This site on a phage protein poses a problem of mixed chemistry: leucine and proline side chains lie among polar and charged groups, largely on strands. A binder has to cover the greasy parts while compensating any polar group it takes out of water.

Target sequence: MNRPEFEYKAPPVRTNQLNTPVRFFRTVKNLGPEPGRGQTEQAFECLGLAYDPSTKDREVLNVNEAKYGVTIKIRDTFGEFDPTTKDTVVIDDRRYLDATGQPIVWDVIQVAPDLENNAFVKIVLGVTK

Starting design, a 63-residue helical minibinder: QDLDEDYDRSQRRALRVAREADSLEEVRRVARDYLARARRYGSESFVRLAEWVLRVYARRVSQ

Predicted starting complex, target first:
Amino acid sequence: MNRPEFEYKAPPVRTNQLNTPVRFFRTVKNLGPEPGRGQTEQAFECLGLAYDPSTKDREVLNVNEAKYGVTIKIRDTFGEFDPTTKDTVVIDDRRYLDATGQPIVWDVIQVAPDLENNAFVKIVLGVTK
Amino acid sequence: QDLDEDYDRSQRRALRVAREADSLEEVRRVARDYLARARRYGSESFVRLAEWVLRVYARRVSQ
């Protein structure tokens, strides 16, 4: 539930709710003599909470032409790893498998601080193809 | 101690252990500790944490 600007405060997400494994992937630039070839590597992994996008998150997804979306919260890493819109994410949860039973590969659409709890980071994920 | 506070510290420890542990024995010891906490608190999240630390270690050593 989104917090109204001046009156309502939703209960904060508790840390023990962050129990779903998530993995972040990033393309590593190839600096060798062959141009243009990069490799995708796991950049980070942690535990988070995955849930359906809010109305505001869906607006972000629509502007970015995403077909499907999910929102996650993770604990702030304090600079250990800063997610970017160039990253992809896999969520280890049976709700997020494609038709072949493989984990969906999500694009990072938006990264924002969690306005309800500054210890968390909110990430909007989507499939744009 | 508060379950949330214990879990938060344990999650951060699990991240370090999963990435840095030198042996399966070390990871198993940590996982058993989290399973004991799961029983004490009645917490499914500590069960998942124990499973997660073992899985991350196994993936790291298989690469």

All structures here are computed, and every effect on binding comes from calculation, not experiment. Each candidate makes its swaps in the current lead, the best binder so far.

## Candidate 1

Binder Trp52 lies across target Pro21, Glu45, Cys46 and Leu47, while binder Arg55 forms a salt bridge with target Asp92. What does p.Trp52Leu/p.Arg55Glu do?

Prediction: It comes out behind the starting design. The binder shifts, Leu52 meets target Asn19 and Leu47, and Glu55 finds no lasting partner. Reversing the charge opposite an aspartate is a plausible cost, though the swaps are not separated.

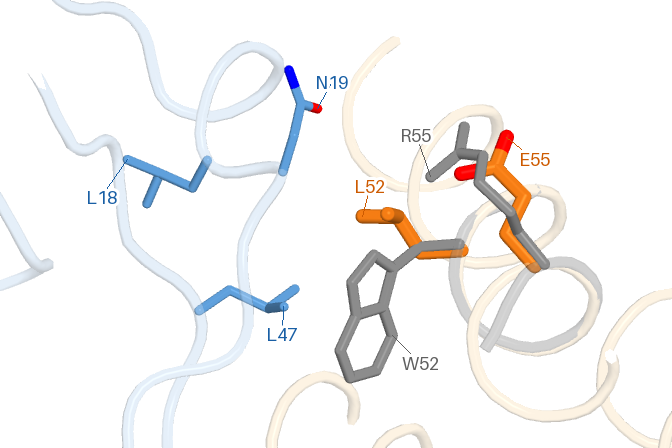
The swaps p.Trp52Leu/p.Arg55Glu near target Leu18, Asn19 and Leu47, with old side chains gray, new ones orange and target residues blue. Each close-up shows one of several predicted models, with close polar atoms joined by dashes; a bond that most other predictions lack is treated as absent in the text.

## Candidate 2

Binder Asp8 touches target Thr15 and pairs with Arg75, and binder Val56 rests against target Glu45. How does p.Asp8Glu/p.Val56Arg fare?

Prediction: It falls far behind, and the binder cannot be placed reliably. Either longer side chain might fit poorly despite a suitable charge.

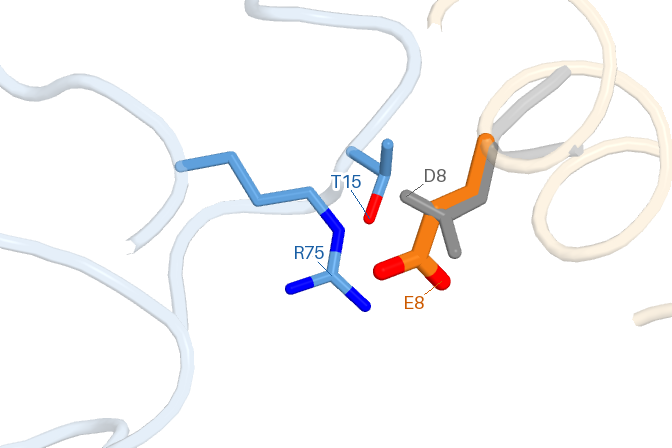
The swap p.Asp8Glu beside target Thr15 and Arg75.

## Candidate 3

Binder Tyr7 touches target Thr15 and Asn16 and hydrogen-bonds to the Leu18 backbone. Binder Arg59 pairs with target Glu45, near the like-charged Arg23. What follows from p.Tyr7Ala/p.Arg59Phe?

Prediction: The candidate trails by a wide margin, with no dependable pose. Losing the tyrosine ring, the salt bridge or both could be responsible.

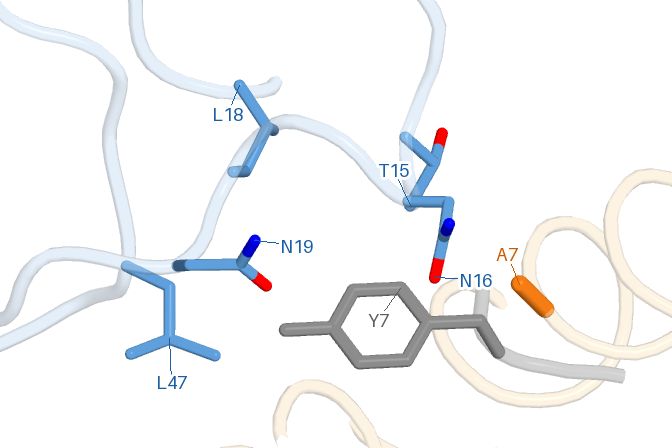
The swap p.Tyr7Ala near target Thr15, Asn16 and Leu18.

## Candidate 4

Binder Tyr7 meets target Thr15, Asn16 and Leu18, while binder Arg48 leans on and hydrogen-bonds to target Asn19. What about the greasier p.Tyr7Leu/p.Arg48Phe?

Prediction: This pair lands far behind, its placement uncertain. Neither new side chain can replace the old hydrogen bonds, which may matter.

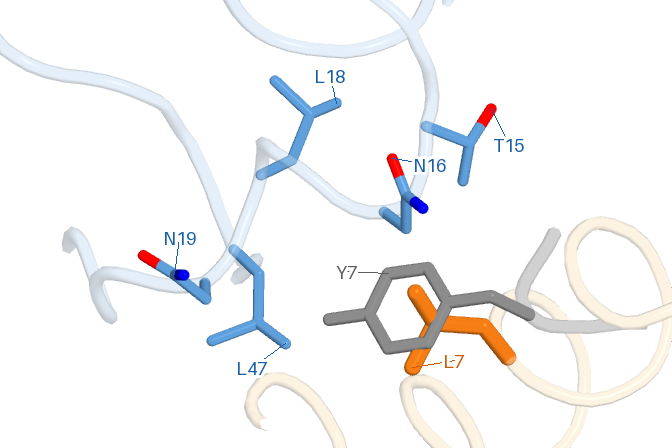
The swap p.Tyr7Leu near target Thr15, Asn16 and Leu18.

## Candidate 5

What if p.Arg48Gln alone changes the binder's hydrogen-bond partner for target Asn19?

Prediction: It comes out far behind, without a trustworthy pose. Glutamine can also hydrogen-bond, so arginine's reach or charge probably counts.

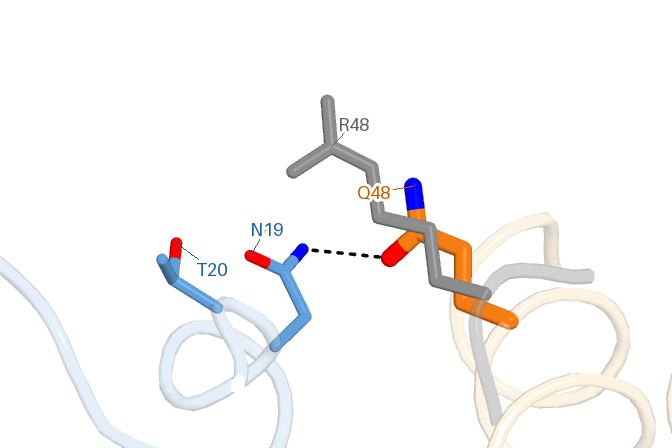
The swap p.Arg48Gln beside target Asn19 and Thr20.

## Candidate 6

Binder Ala58, in the third helix, has no regular target contact. Does p.Ala58Glu matter?

Prediction: It finishes about level, and the starting design remains the current lead. Glu58 also lacks a partner, which likely explains the tie.

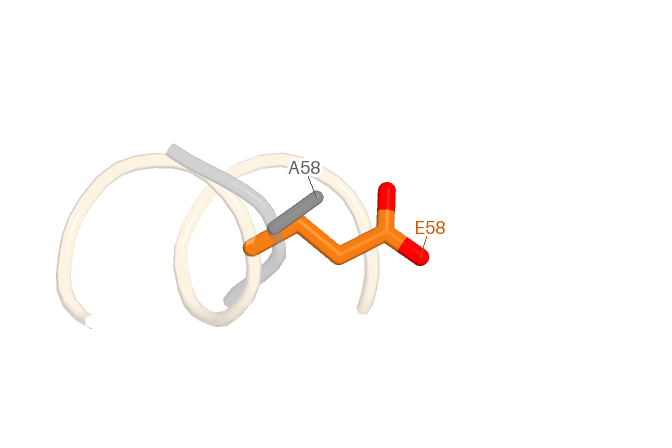
The swap p.Ala58Glu, with no target residue close enough to draw.

## Candidate 7

Binder Tyr7 touches target Thr15 and Asn16 and bonds to the Leu18 backbone, while binder Val56 meets target Glu45. How does p.Tyr7Phe/p.Val56Ile compare?

Prediction: It comes out ahead, and both swaps carry forward. The binder shifts, settling Phe7 among target Thr15, Leu18, Leu47 and Arg75, while Ile56 stays against target Glu45. Binder Asp4 leaves target Arg14 and Asn16 for Thr15 and Arg75. Without its hydroxyl, the ring may better suit the leucines, though isoleucine could contribute too.

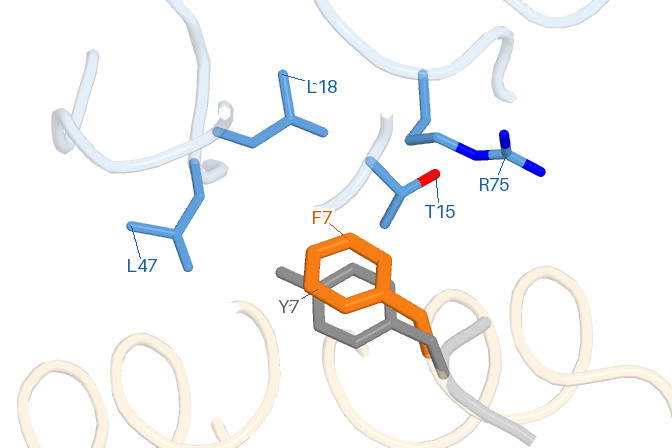
The swap p.Tyr7Phe among target Thr15, Leu18, Leu47 and Arg75.

## Candidate 8

Binder Phe7 now occupies that leucine patch, and Trp52 covers target Pro21 and Glu45 through Leu47. Where does p.Phe7Tyr/p.Trp52Leu land?

Prediction: Far behind the current lead, with no reliable placement. The restored hydroxyl may disturb the patch, but the smaller residue at 52 could share the blame.

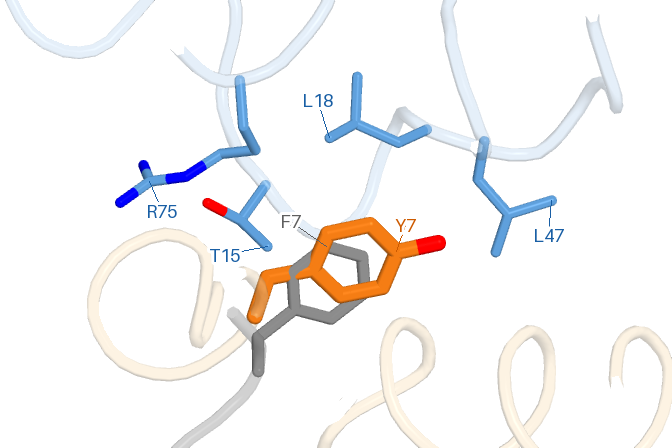
The swap p.Phe7Tyr with target Thr15, Leu18, Leu47 and Arg75.

## Candidate 9

Binder Phe7 nestles against target Leu18 and Leu47, whereas binder Phe46 has no consistent target contact. What does p.Phe7Tyr/p.Phe46Leu bring?

Prediction: The design drops far behind and its pose is unresolved. The hydroxyl is again a suspect, although Leu46 might alter the binder's own packing.

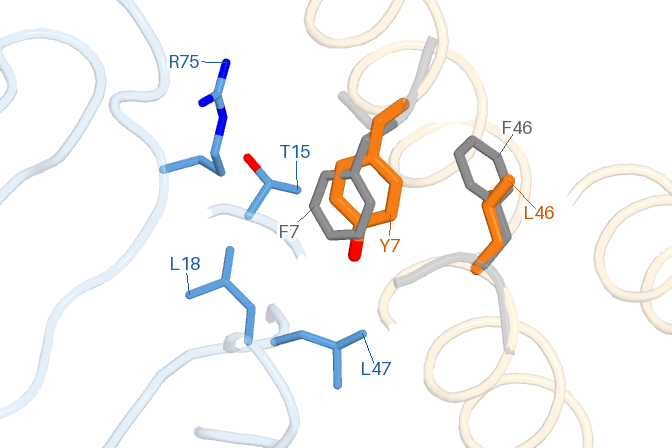
The swaps p.Phe7Tyr/p.Phe46Leu with target Thr15, Leu18, Leu47 and Arg75.

## Candidate 10

Binder Asp4 hydrogen-bonds to target Thr15 and pairs with Arg75. Binder Arg59 sits near target Arg23 and bridges to Glu45. How does p.Asp4Glu/p.Arg59Gln do?

Prediction: It ends up far behind, with no clear docking position. A longer acid may miss its partners, or neutralizing Arg59 may sacrifice more attraction than repulsion.

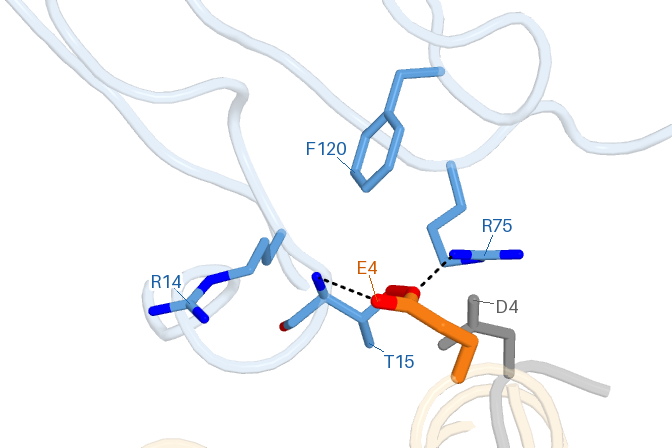
The swap p.Asp4Glu near target Arg14, Thr15 and Arg75.

## Candidate 11

Gly42 lies in a binder loop without a lasting target contact. What is the effect of p.Gly42Asp?

Prediction: This candidate moves ahead and becomes the current lead. Asp42 gains no target partner, so contacts do not explain the improvement.

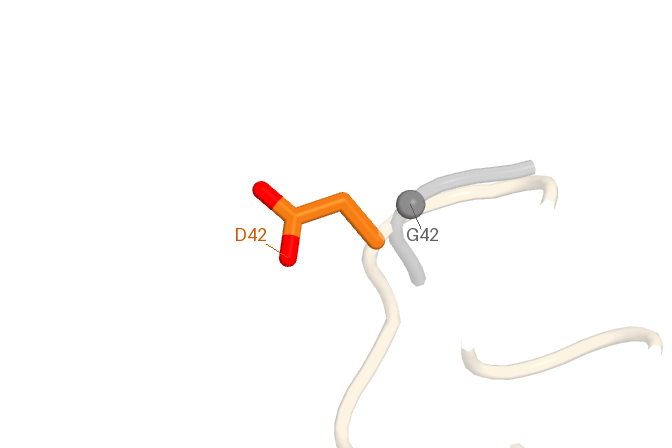
The swap p.Gly42Asp, with no target residue within drawing range.

## Candidate 12

Binder Asp4 bonds to target Thr15 and rests on Arg75, while binder Asp42 has no target partner. What happens with p.Asp4Glu/p.Asp42Pro?

Prediction: It slips far behind, leaving the pose in doubt. Glutamate may again be too long, or proline may strain the loop.

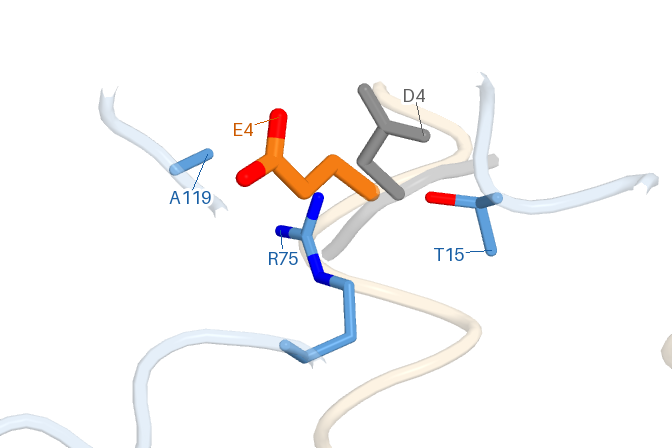
The swap p.Asp4Glu near target Thr15, Arg75 and Ala119.

## Candidate 13

Binder Leu49 presses against target Leu47. How does this contact respond to p.Leu49Tyr?

Prediction: The candidate comes out far behind and cannot be positioned with confidence. A bulky ring with a polar tip probably crowds this nonpolar contact.

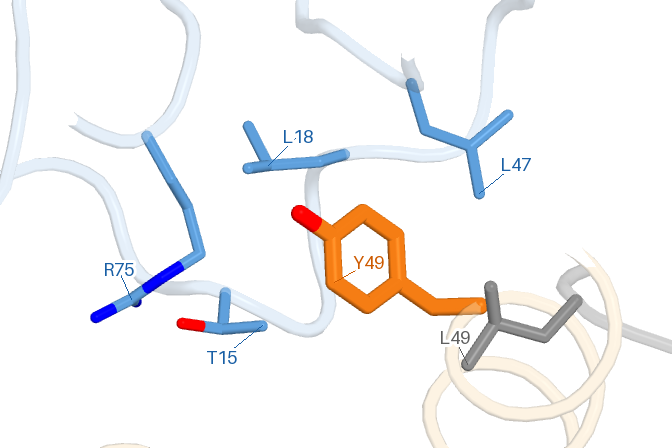
The swap p.Leu49Tyr near target Leu18 and Leu47.

## Candidate 14

Neither Gln1, at the binder's tip, nor Arg37, in its second helix, keeps contact with the target. What comes of p.Gln1Pro/p.Arg37Leu?

Prediction: The pair pulls ahead, and both swaps join the current lead. Neither new residue engages the target, though binder Arg12 now touches target Glu80. The effect is presumably indirect and cannot be assigned to either swap.

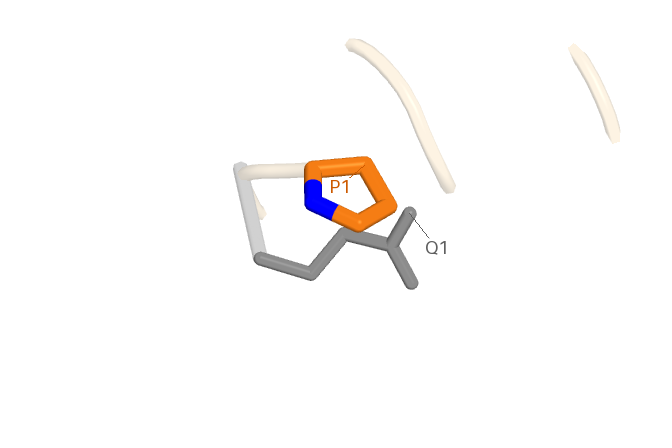
The swap p.Gln1Pro, with no target residue near enough to show.

## Candidate 15

Binder Gln11 touches target Cys46 and hydrogen-bonds to the Leu47 backbone. How does p.Gln11Phe fare?

Prediction: It lags far behind, with no credible pose. Phenylalanine cannot supply that hydrogen bond and may leave a target backbone group covered but unpaired.

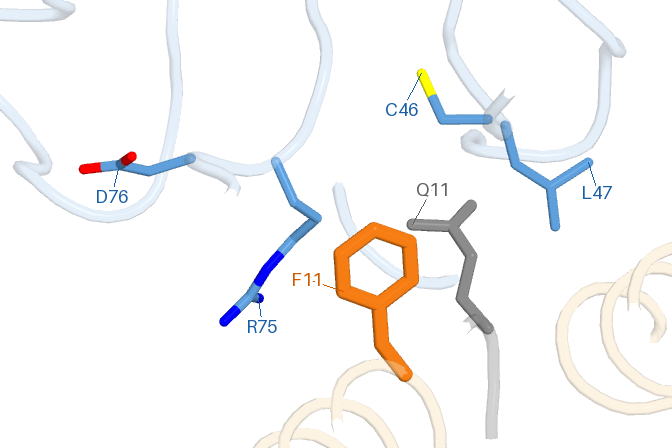
The swap p.Gln11Phe near target Cys46, Leu47 and Arg75.

## Candidate 16

Binder Phe7 contacts target Thr15, Leu18, Leu47 and Arg75. What does p.Phe7Tyr do by itself?

Prediction: The added hydroxyl puts the design far behind. Tyr7 returns to target Thr15, Asn16 and the Leu18 backbone, giving up Leu47 and Arg75, and binder Asp4 moves back to target Arg14 and Asn16. The regained hydrogen bond appears to be worth less than the arrangement phenylalanine allows.

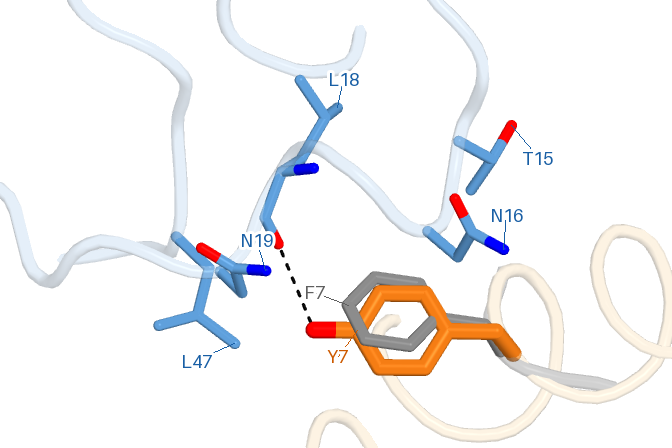
The swap p.Phe7Tyr with target Thr15, Asn16, Leu18 and Leu47.

## Candidate 17

Binder Glu44 has no regular target partner, while Trp52 spans target Pro21, Glu45, Cys46 and Leu47. Where does p.Glu44Asp/p.Trp52Leu finish?

Prediction: Roughly even, so the current lead stays. Leu52 reaches the same target residues. Binder Arg48 gains target Leu47, while binder Arg12 and Leu15 lose target Glu80 and Glu45, respectively. A smaller hydrophobic side chain seems adequate here, suggesting that the accompanying swaps matter in candidates 1 and 8.

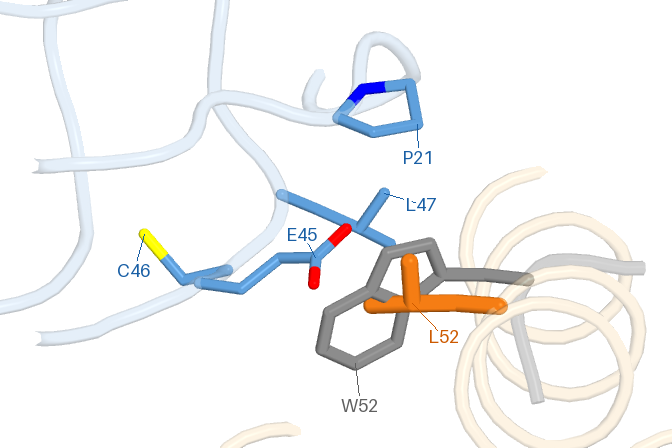
The swap p.Trp52Leu against target Pro21, Glu45, Cys46 and Leu47.

## Candidate 18

Binder Phe7 still sits on the target's leucine patch, and Trp52 on its strands. How does p.Phe7Tyr/p.Trp52Leu fare in the current lead?

Prediction: It comes out far behind. Tyr7 keeps target Thr15, Leu18 and Arg75 but loses Leu47, and binder Leu52 loses target Pro21. Binder Gln11 lets go of target Cys46 and Leu47, although binder Ser45 gains hydrogen bonds to the target backbone. Given candidates 16 and 17, tyrosine is the likelier cause.

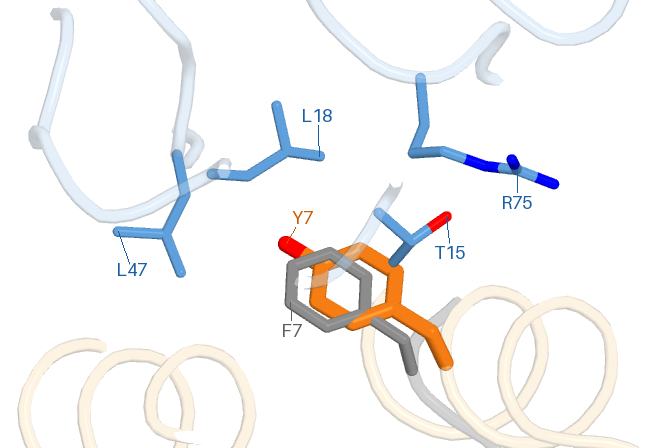
The swap p.Phe7Tyr among target Thr15, Leu18, Leu47 and Arg75.

## What the predictions favor

The best design overall is candidate 14, carrying p.Gln1Pro/p.Tyr7Phe/p.Arg37Leu/p.Gly42Asp/p.Val56Ile. It comes out far ahead of the start in the prediction, with a confidently modelled interface.

Final sequence: PDLDEDFDRSQRRALRVAREADSLEEVRRVARDYLALARRYDSESFVRLAEWVLRIYARRVSQ

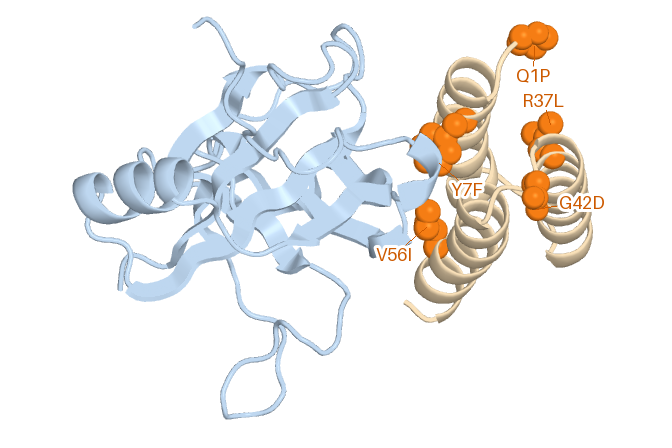
The final complex, with the target pale blue, the binder pale orange and side chains that differ from the start as orange spheres.

The binder's first and third helices carry the interface, and the predictions favor a nonpolar center around target Leu47. That means phenylalanine at binder position 7, leucine at 49 and a hydrophobic residue at 52, where tryptophan is retained but leucine can serve. Binder Ile56 lies alongside on target Glu45, its separate value untested.

Around that center, they favor polar side chains with suitable reach: binder Gln11 for the target Leu47 backbone and binder Arg48 for target Asn19. The best design also sets binder Asp4 and Asp8 against target Arg75, and binder Arg55 and Arg59 against target Asp92 and Glu45, though evidence for these comes only from paired swaps. Positions outside the interface can help too, for reasons the contacts leave open.

The clearest things to avoid, by these predictions, are tyrosine at binder position 7 or 49, phenylalanine at 11 and glutamine at 48. Lengthening the acids at 4 and 8 or removing the positive charges at 55 and 59 also looks unfavorable, with less certainty.